Antibody Fv design against a KTSC domain-containing protein from Xanthomonadales

A lysine in a loop just beyond a short helix was the most distinctive residue of the site on this target, a KTSC domain-containing protein from Xanthomonadales. In the starting antibody Fv, aspartates of the heavy chain gathered around its positive charge. All structures and outcomes here came from prediction, not measurement, and real binding may differ.

Target sequence: MITPSIPLKPVQSSQIAAIGHDPATSRMAIRFADKAGKRGALYHYSGVSADVFAALAGAESVGSHFYRHIKPHADLYPYTRIDETTATQATAAGQA

Starting Fv sequence: VH: QVQLQQPGAELVKPGASVRLSCKASGYDFTKFPIYWVRQRPGQGLQSIGGIDPGDGDTNFNERFKTKATLTVDKSSSIAYLQLNSLTSEDSAVYYCTRLQAQENGKRRAYWGQGTLVTVSA VL: DIQMTQTTSSLSASLGDRVTISCRASQDNRYYFNWYQQKPDGTVKLLIYYASKLASGVSSRFSGSGSGTDYSLTIKNLEQEDIATYFCQQTDAYVMTFGGGTKLEIK

Structure prediction before any mutation:
């Protein structure tokens, strides 16, 4: 299954590397910070309205805001980890 | 169907501890928080705290910070509430809940049937 | 913890009446403000979420309103099945708070 990508903008946080939003589908993307030499995981969150995203993006601390106001509400903002190995395979297949 | 199953009753002595169970079924247990609520006879709903089953992250209402511990067993899809140093003031029905889940574009709560805890000498 | 105040602890009304139940919250957190119904048998049901949206399977006789720190639940055309206790509720960082509840009785 191919999940549409969401453009990311870097943020200054020890916990979160970048965030993005697709207002047409109410999907938010979060790239978590790298850990132990591994690239941080990418997650998509559903049900994130433009107002909810704007509060995160404009927060004094994006990391603190996420863990206080978004993460605890998975009933409201269901999430999926994005499998990024599929993007590499899809690029290779597209030459055929 | 989403279900939260709790035993019907527990009888415990003052000063003892008890561990209450909440078995979840019908959804991915690791993806959604579980909250615990108690209700003493004739009283309102009193929140205890919540746990994220995916990573074990917890928080507690202030009065329960030293009274309660929340844990999960991911492999069996069971959430646990442990209560310590029980007194008669802890006699109540204890519920586990998913406060609001998406269902067909709207939202719905799922509550266990509750465990009646009786603290008696 | 967020403080939730329902100053009316009980109401008595007649079938067909319209009633309004009030709740004051100590913080503005409208996105996480809800109303719950607890029937006399102890079963609990979500009625309203996001302060004003109807939950799944809830009659349009129920409506929610308010913003900031002041919220209300309105029940029109009261029916026998509306005998229950009504709680306002908010959640913040895995900590939730219920109001004291308003018990509705029908004469």
């Amino acid at each position: 299954m191919i999940t549409p990508s969401i453009p990311l903008k870097p943020v200054q946080s020890s916990q979160i590397a970048a965030i993005g939003h697709d207002p047409a589908t109410s999907r938010m993307a979060i790239r978590f910070a790298d850990k132990a030499g591994k690239r941080g995981a990418l997650y998509h969150y559903s049900g994130v309205s433009a107002d909810v995203f704007a509060a995160l993006a404009g927060a004094e601390s994006v990391g603190s805001h996420f863990y206080r106001h978004i993460k605890p509400h998975a009933d409201l903002y269901p999430y999926t980890r994005i499998d990024e190995t599929t993007a590499t395979q899809a690029t290779a297949a597209g030459q055929a | 169907q989403v279900q939260l199953q709790q035993p019907g009753a527990e009888l415990v002595k003052p000063g003892a501890s008890v561990r209450l169970s909440c078995k979840a079924s019908g959804y991915d247990f690791t993806k959604f928080p579980i909250y615990w609520v108690r209700q003493r006879p004739g009283q309102g709903l009193q929140s205890i705290g919540g746990i994220d089953p995916g990573d074990g992250d917890t928080n507690f209402n202030e009065r329960f910070k030293t009274k309660a511990t929340l844990t999960v067993d991911k492999s069996s899809s069971i959430a646990y509430l442990q209560l310590n140093s029980l007194t008669s003031e802890d006699s109540a029905v204890y519920y586990c809940t998913r406060l609001q889940a998406q269902e067909n574009g709207k939202r719905r709560a799922y509550w266990g049937q509750g465990t009646l805890v009786t603290v008696s000498a | 913890d967020i403080q939730m105040t329902q100053t009316t602890s009980s109401l008595s009304a007649s079938l067909g009446d319209r009633v309004t139940i009030s709740c004051r919250a100590s913080q503005d957190n409208r996105y996480y403000f809800n109303w719950y119904q607890q029937k006399p048998d102890g079963t609990v049901k979500l009625l309203i979420y996001y302060a004003s949206k109807l939950a799944s399977g809830v009659s349009s006789r129920f409506s929610g309103s308010g913003s900031g720190t002041d919220y209300s639940l309105t029940i029109k055309n009261l029916e026998q099945e509306d005998i229950a206790t009504y709680f306002c509720q908010q959640t913040d960082a895995y900590v939730m708070t219920f109001g004291g509840g308003t018990k509705l009785e029908i004469k």

Residues were numbered sequentially along each chain, not by an antibody scheme. The lysine, target Lys71, formed salt bridges with heavy Asp52, Asp55 and Asp57. The site also took in the loop residues Pro72 to Tyr77 and helical residues around Asp51 and Arg68. Each trial made one replacement in the parent sequence, meaning the best design up to that point.

Trial 1. Heavy Lys31Phe, in CDR-H1, replaced a lysine that rested against target Tyr79. In this variant, the predicted interaction with the target was weakened, and the parent sequence was kept. The model could not place the variant reliably, so its contacts were unknown. A rigid ring may have suited this spot less well than a flexible, charged chain, even with a tyrosine nearby to stack on.

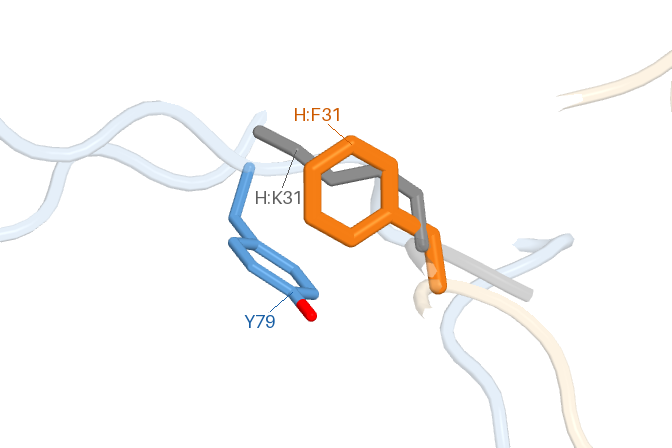
Heavy Lys31Phe beside target Tyr79, with the old side chain in gray, the new one in orange and target residues in blue. Dashes in these pictures mark polar contacts in a single prediction; only those that persist from model to model count as bonds in the text.

Trial 2. Heavy Phe32Trp enlarged a CDR-H1 ring that lay against target Ala74 and Asp75. With this replacement included, the binder was expected to fall far short of the parent sequence, and it was set aside. No dependable binding mode emerged. The larger indole probably lacked room where phenylalanine fitted against the target loop.

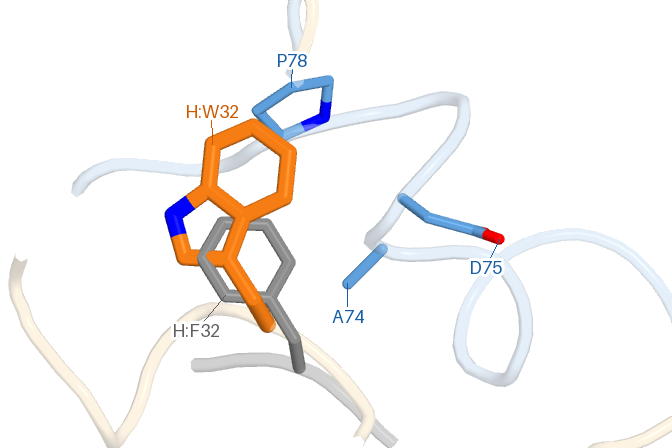
Heavy Phe32Trp with target Ala74, Asp75 and Pro78.

Trial 3. Heavy Pro33Phe changed the next residue, a proline that only grazed target Pro72, Ala74 and Asp75. Predicted recognition of the target was much poorer than with the parent sequence, which stayed in place. The variant's position on the target was uncertain. A light contact need not mean spare room: phenylalanine may have crowded the target loop, or CDR-H1 may have needed the stiffness of proline.

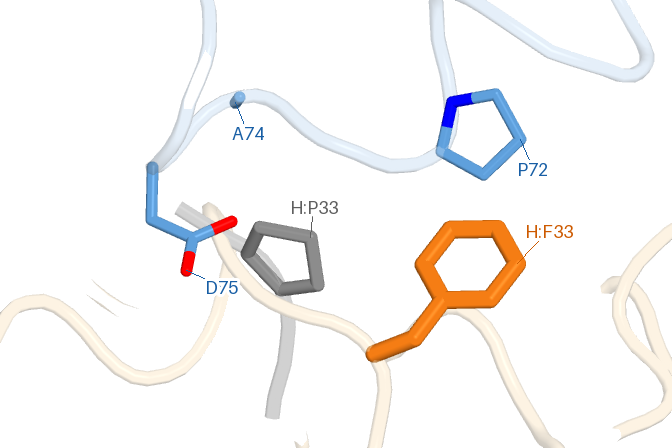
Heavy Pro33Phe with target Pro72, Ala74 and Asp75.

Trial 4. Light Tyr32Met replaced a CDR-L1 tyrosine that hydrogen-bonded to target Tyr77 and the backbone of His69, while packing against His73, Leu76 and Tyr77. Compared with the parent sequence, it produced far looser predicted binding and was dropped. The complex could not be modelled with confidence. Methionine kept some hydrophobic bulk but offered neither a flat ring nor a hydroxyl, and this partly aromatic, partly polar patch probably used both.

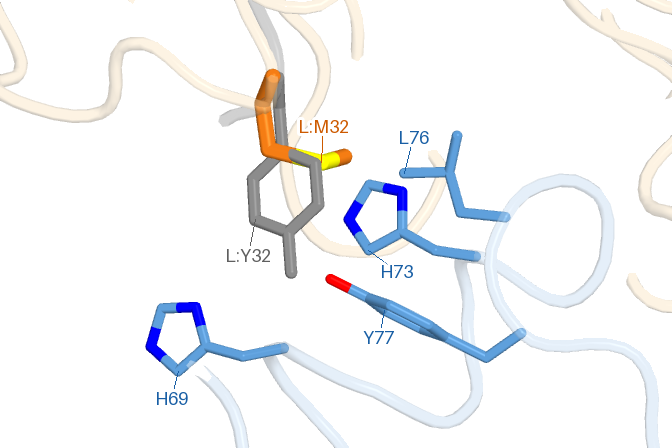
Light Tyr32Met with target His69, His73, Leu76 and Tyr77.

Trial 5. Heavy Arg107Asn shortened and neutralized a CDR-H3 side chain that leaned on target Leu76. The modelled interaction was weakened, so arginine stayed. Asparagine made no lasting contact with the target. It was probably too short to reach the leucine, and it also removed a positive charge from the neighborhood of target Asp75.

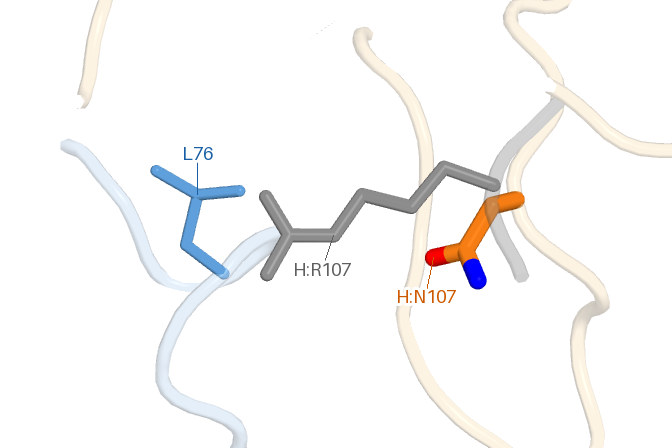
Heavy Arg107Asn beside target Leu76.

Trial 6. Light Tyr31Phe removed the hydroxyl from a CDR-L1 tyrosine that hydrogen-bonded to target Asp51. With it, the binder was predicted to outbind the parent sequence, and the replacement was carried forward. The phenylalanine packed against target Asp51 and Val52, while light Arg30 gained a salt bridge to Asp51. A plain ring seemed to suit this helix surface, with the neighboring arginine taking over as the aspartate's polar partner.

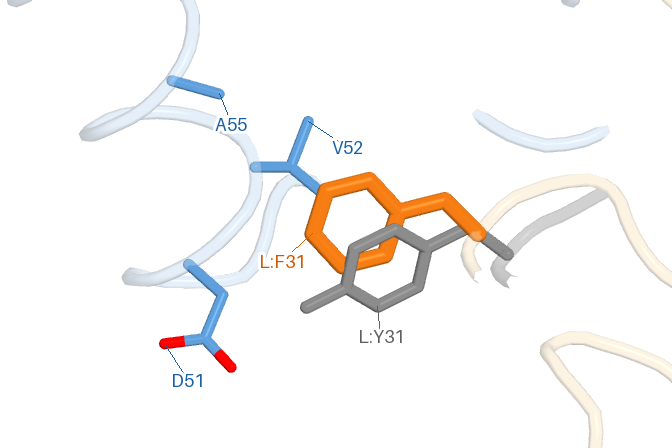
Light Tyr31Phe with target Asp51, Val52 and Ala55.

Trial 7. Light Tyr94Phe made the same chemical change in CDR-L3, where the tyrosine hydrogen-bonded to target Lys71 and lay against Pro72. Computed recognition was far poorer than with the parent sequence, and the tyrosine was retained. The model found no convincing arrangement for the complex. Since only the hydroxyl had been removed, its bond to Lys71 was the likely loss. The same replacement could thus have opposite effects at different positions.

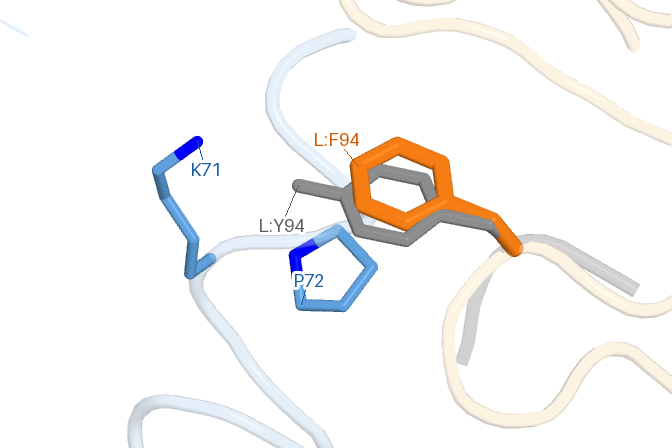
Light Tyr94Phe with target Lys71 and Pro72.

Trial 8. Light Phe31Asp put a small acid in place of the ring that packed on target Asp51 and Val52. It produced much looser modelled binding than the parent sequence, which kept its phenylalanine. The variant could not be positioned with any certainty. Aspartate presumably gave up the packing that a ring could supply and brought a repelling charge close to target Asp51.

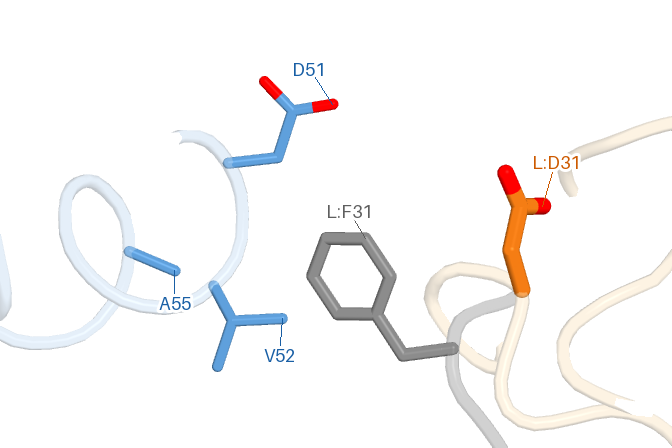
Light Phe31Asp with target Asp51, Val52 and Ala55.

Trial 9. Light Tyr94His offered a smaller, polar ring in place of the tyrosine that met target Lys71 and Pro72. The predicted interaction was greatly weakened, and the parent sequence was unchanged. No trustworthy structure of the complex resulted. Histidine can form hydrogen bonds, but its nitrogens probably could not reach as far as the tyrosine hydroxyl.

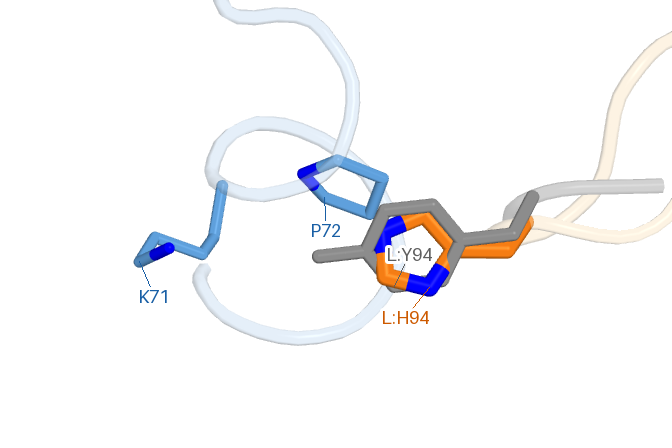
Light Tyr94His with target Lys71 and Pro72.

Trial 10. Light Tyr49Phe altered a framework residue that had no persistent contact with the target. The binder was expected to track the parent sequence closely, and the replacement was not adopted. Phenylalanine likewise stayed out of contact, which suggested that this hydroxyl mattered little. A backbone-to-backbone hydrogen bond appeared between heavy Gln102 and target Asp75, but brought no evident overall gain.

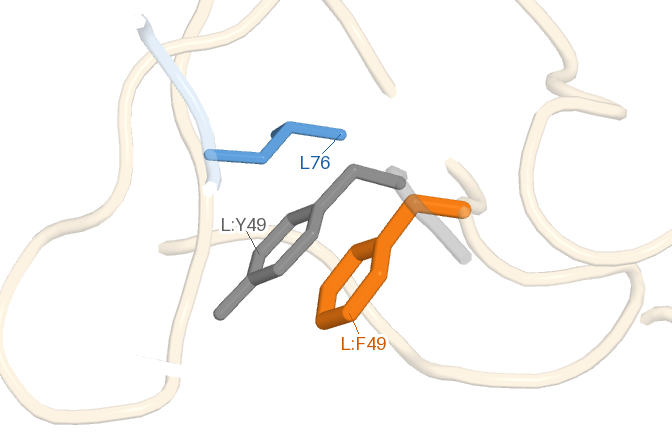
Light Tyr49Phe with target Leu76.

Trial 11. Light Tyr94Met exchanged the tyrosine at target Lys71 and Pro72 for a flexible, nonpolar chain. Predicted recognition was much poorer than with the parent sequence, so the variant was discarded. Its placement was unreliable. Methionine might have covered the proline, but it had no good substitute for the hydrogen bond to the lysine.

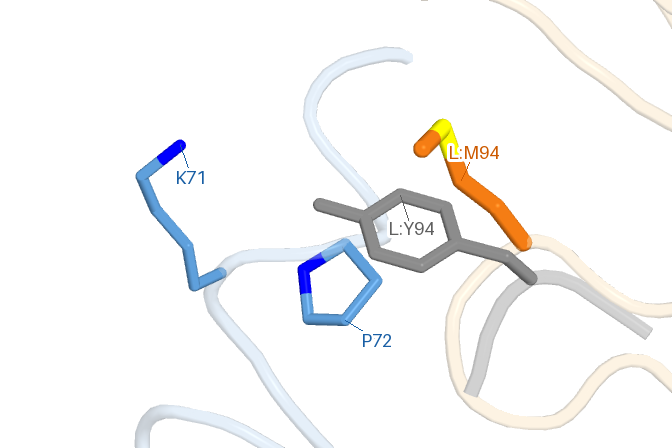
Light Tyr94Met with target Lys71 and Pro72.

Trial 12. Light Tyr94Leu put a branched hydrocarbon at the same contact with target Lys71 and Pro72. Set against the parent sequence, it gave far looser computed binding and was not kept. Again the model settled on no clear binding mode. Phenylalanine, histidine, methionine and leucine all lacked a hydroxyl at the end of a long ring, which pointed to that combination as the requirement.

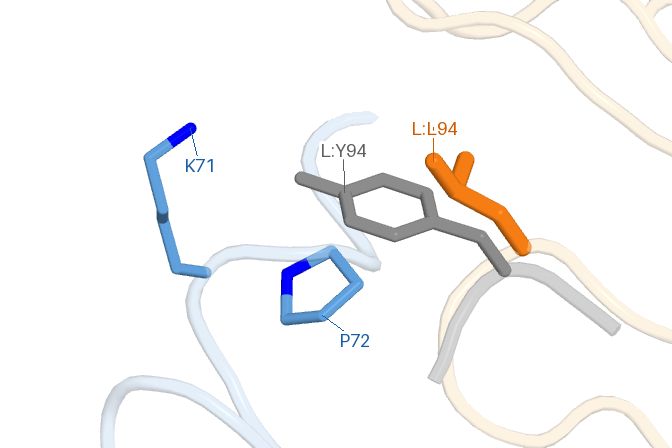
Light Tyr94Leu with target Lys71 and Pro72.

Trial 13. Heavy Gln100Lys added a positive charge in CDR-H3, where the glutamine by then only brushed target Asp75. The predicted interaction was strengthened, and this variant became the parent sequence. The lysine itself made no stable target contact. Elsewhere, heavy Pro33 gained packing on target Ala74, heavy Leu99 on Leu76 and light Phe31 on Ala55, while heavy Lys31 lost its contact with Tyr79. The benefit was probably indirect, through a small shift in fit or a longer-range attraction to Asp75.

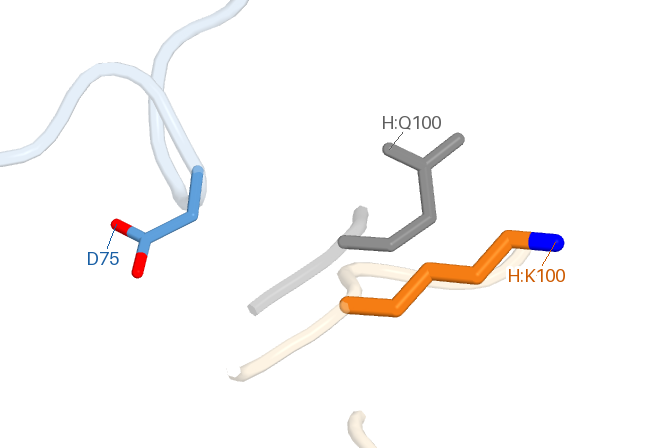
Heavy Gln100Lys with target Asp75.

Trial 14. Heavy Glu103Asp shortened an acidic CDR-H3 residue that had no regular contact with the target. With this replacement, the binder was expected to outbind the parent sequence, and it was carried forward. The aspartate also stayed off the target, but heavy Ala101 now packed on target Asp75 and formed a backbone hydrogen bond with it. Heavy Pro33 moved from target Ala74 and Asp75 to Pro72, and heavy Leu99 left Leu76. The shorter side chain may have reshaped CDR-H3, though the contacts did not establish the cause.

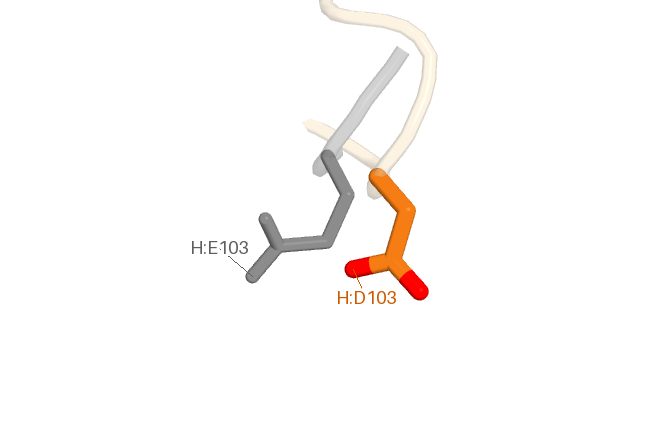
Heavy Glu103Asp, with no target residue near enough to be drawn.

Trial 15. Light Asp92Met replaced a CDR-L3 aspartate that formed a salt bridge with target Arg68. Modelled recognition was far poorer than with the parent sequence, and the aspartate stayed. Methionine made only glancing contact with target Arg68 and His69. Such slight nonpolar contact apparently could not make up for the lost charge pair.

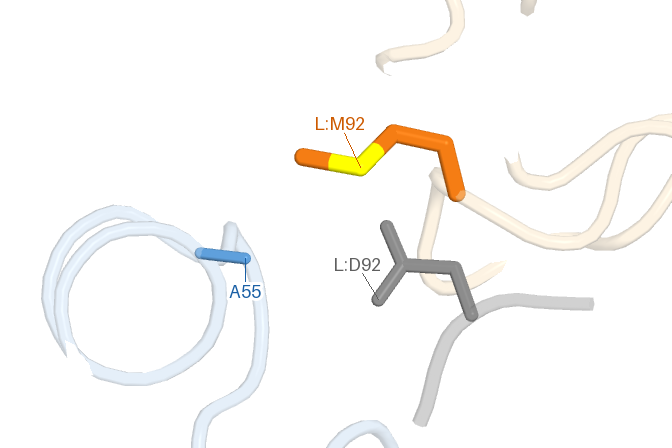
Light Asp92Met with target Ala55.

The best design overall came from trial 14 and carried light Tyr31Phe, heavy Gln100Lys and heavy Glu103Asp. It was predicted to bind far better than the starting Fv, and its interface was modelled with confidence.

Final Fv sequence: VH: QVQLQQPGAELVKPGASVRLSCKASGYDFTKFPIYWVRQRPGQGLQSIGGIDPGDGDTNFNERFKTKATLTVDKSSSIAYLQLNSLTSEDSAVYYCTRLKAQDNGKRRAYWGQGTLVTVSA VL: DIQMTQTTSSLSASLGDRVTISCRASQDNRFYFNWYQQKPDGTVKLLIYYASKLASGVSSRFSGSGSGTDYSLTIKNLEQEDIATYFCQQTDAYVMTFGGGTKLEIK

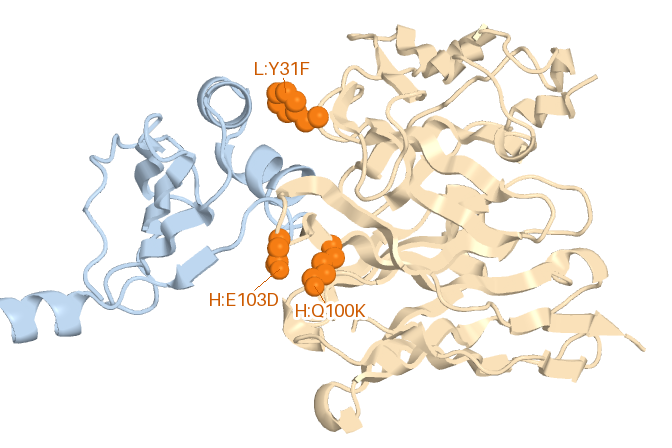
The whole final complex, with the target in pale blue, the binder in pale orange and the side chains that differ from the start as orange spheres.

The predictions favored a binder that met the target's charges with matching partners. Target Lys71 was held by heavy Asp52, Asp55 and Asp57, which were never varied, and by light Tyr94, which also covered Pro72 and tolerated none of the replacements tried. Target Arg68 favored an acid at light 92, backed by a backbone hydrogen bond from light Ala93. A long, basic side chain suited heavy 107, where arginine in the final model paired with target Asp75, hydrogen-bonded to His73 and packed on Leu76.

Aromatic residues had to be matched to their surroundings. The predictions favored tyrosine at light 32 against target His69, His73 and Tyr77, but phenylalanine at light 31 against Asp51 and Val52. In CDR-H3, they favored lysine at heavy 100 and aspartate at heavy 103, although neither held the target directly. They argued against added bulk at heavy 31 to 33, an acid facing target Asp51, a short neutral residue at heavy 107, and the loss of the polar groups at light 32, 92 and 94.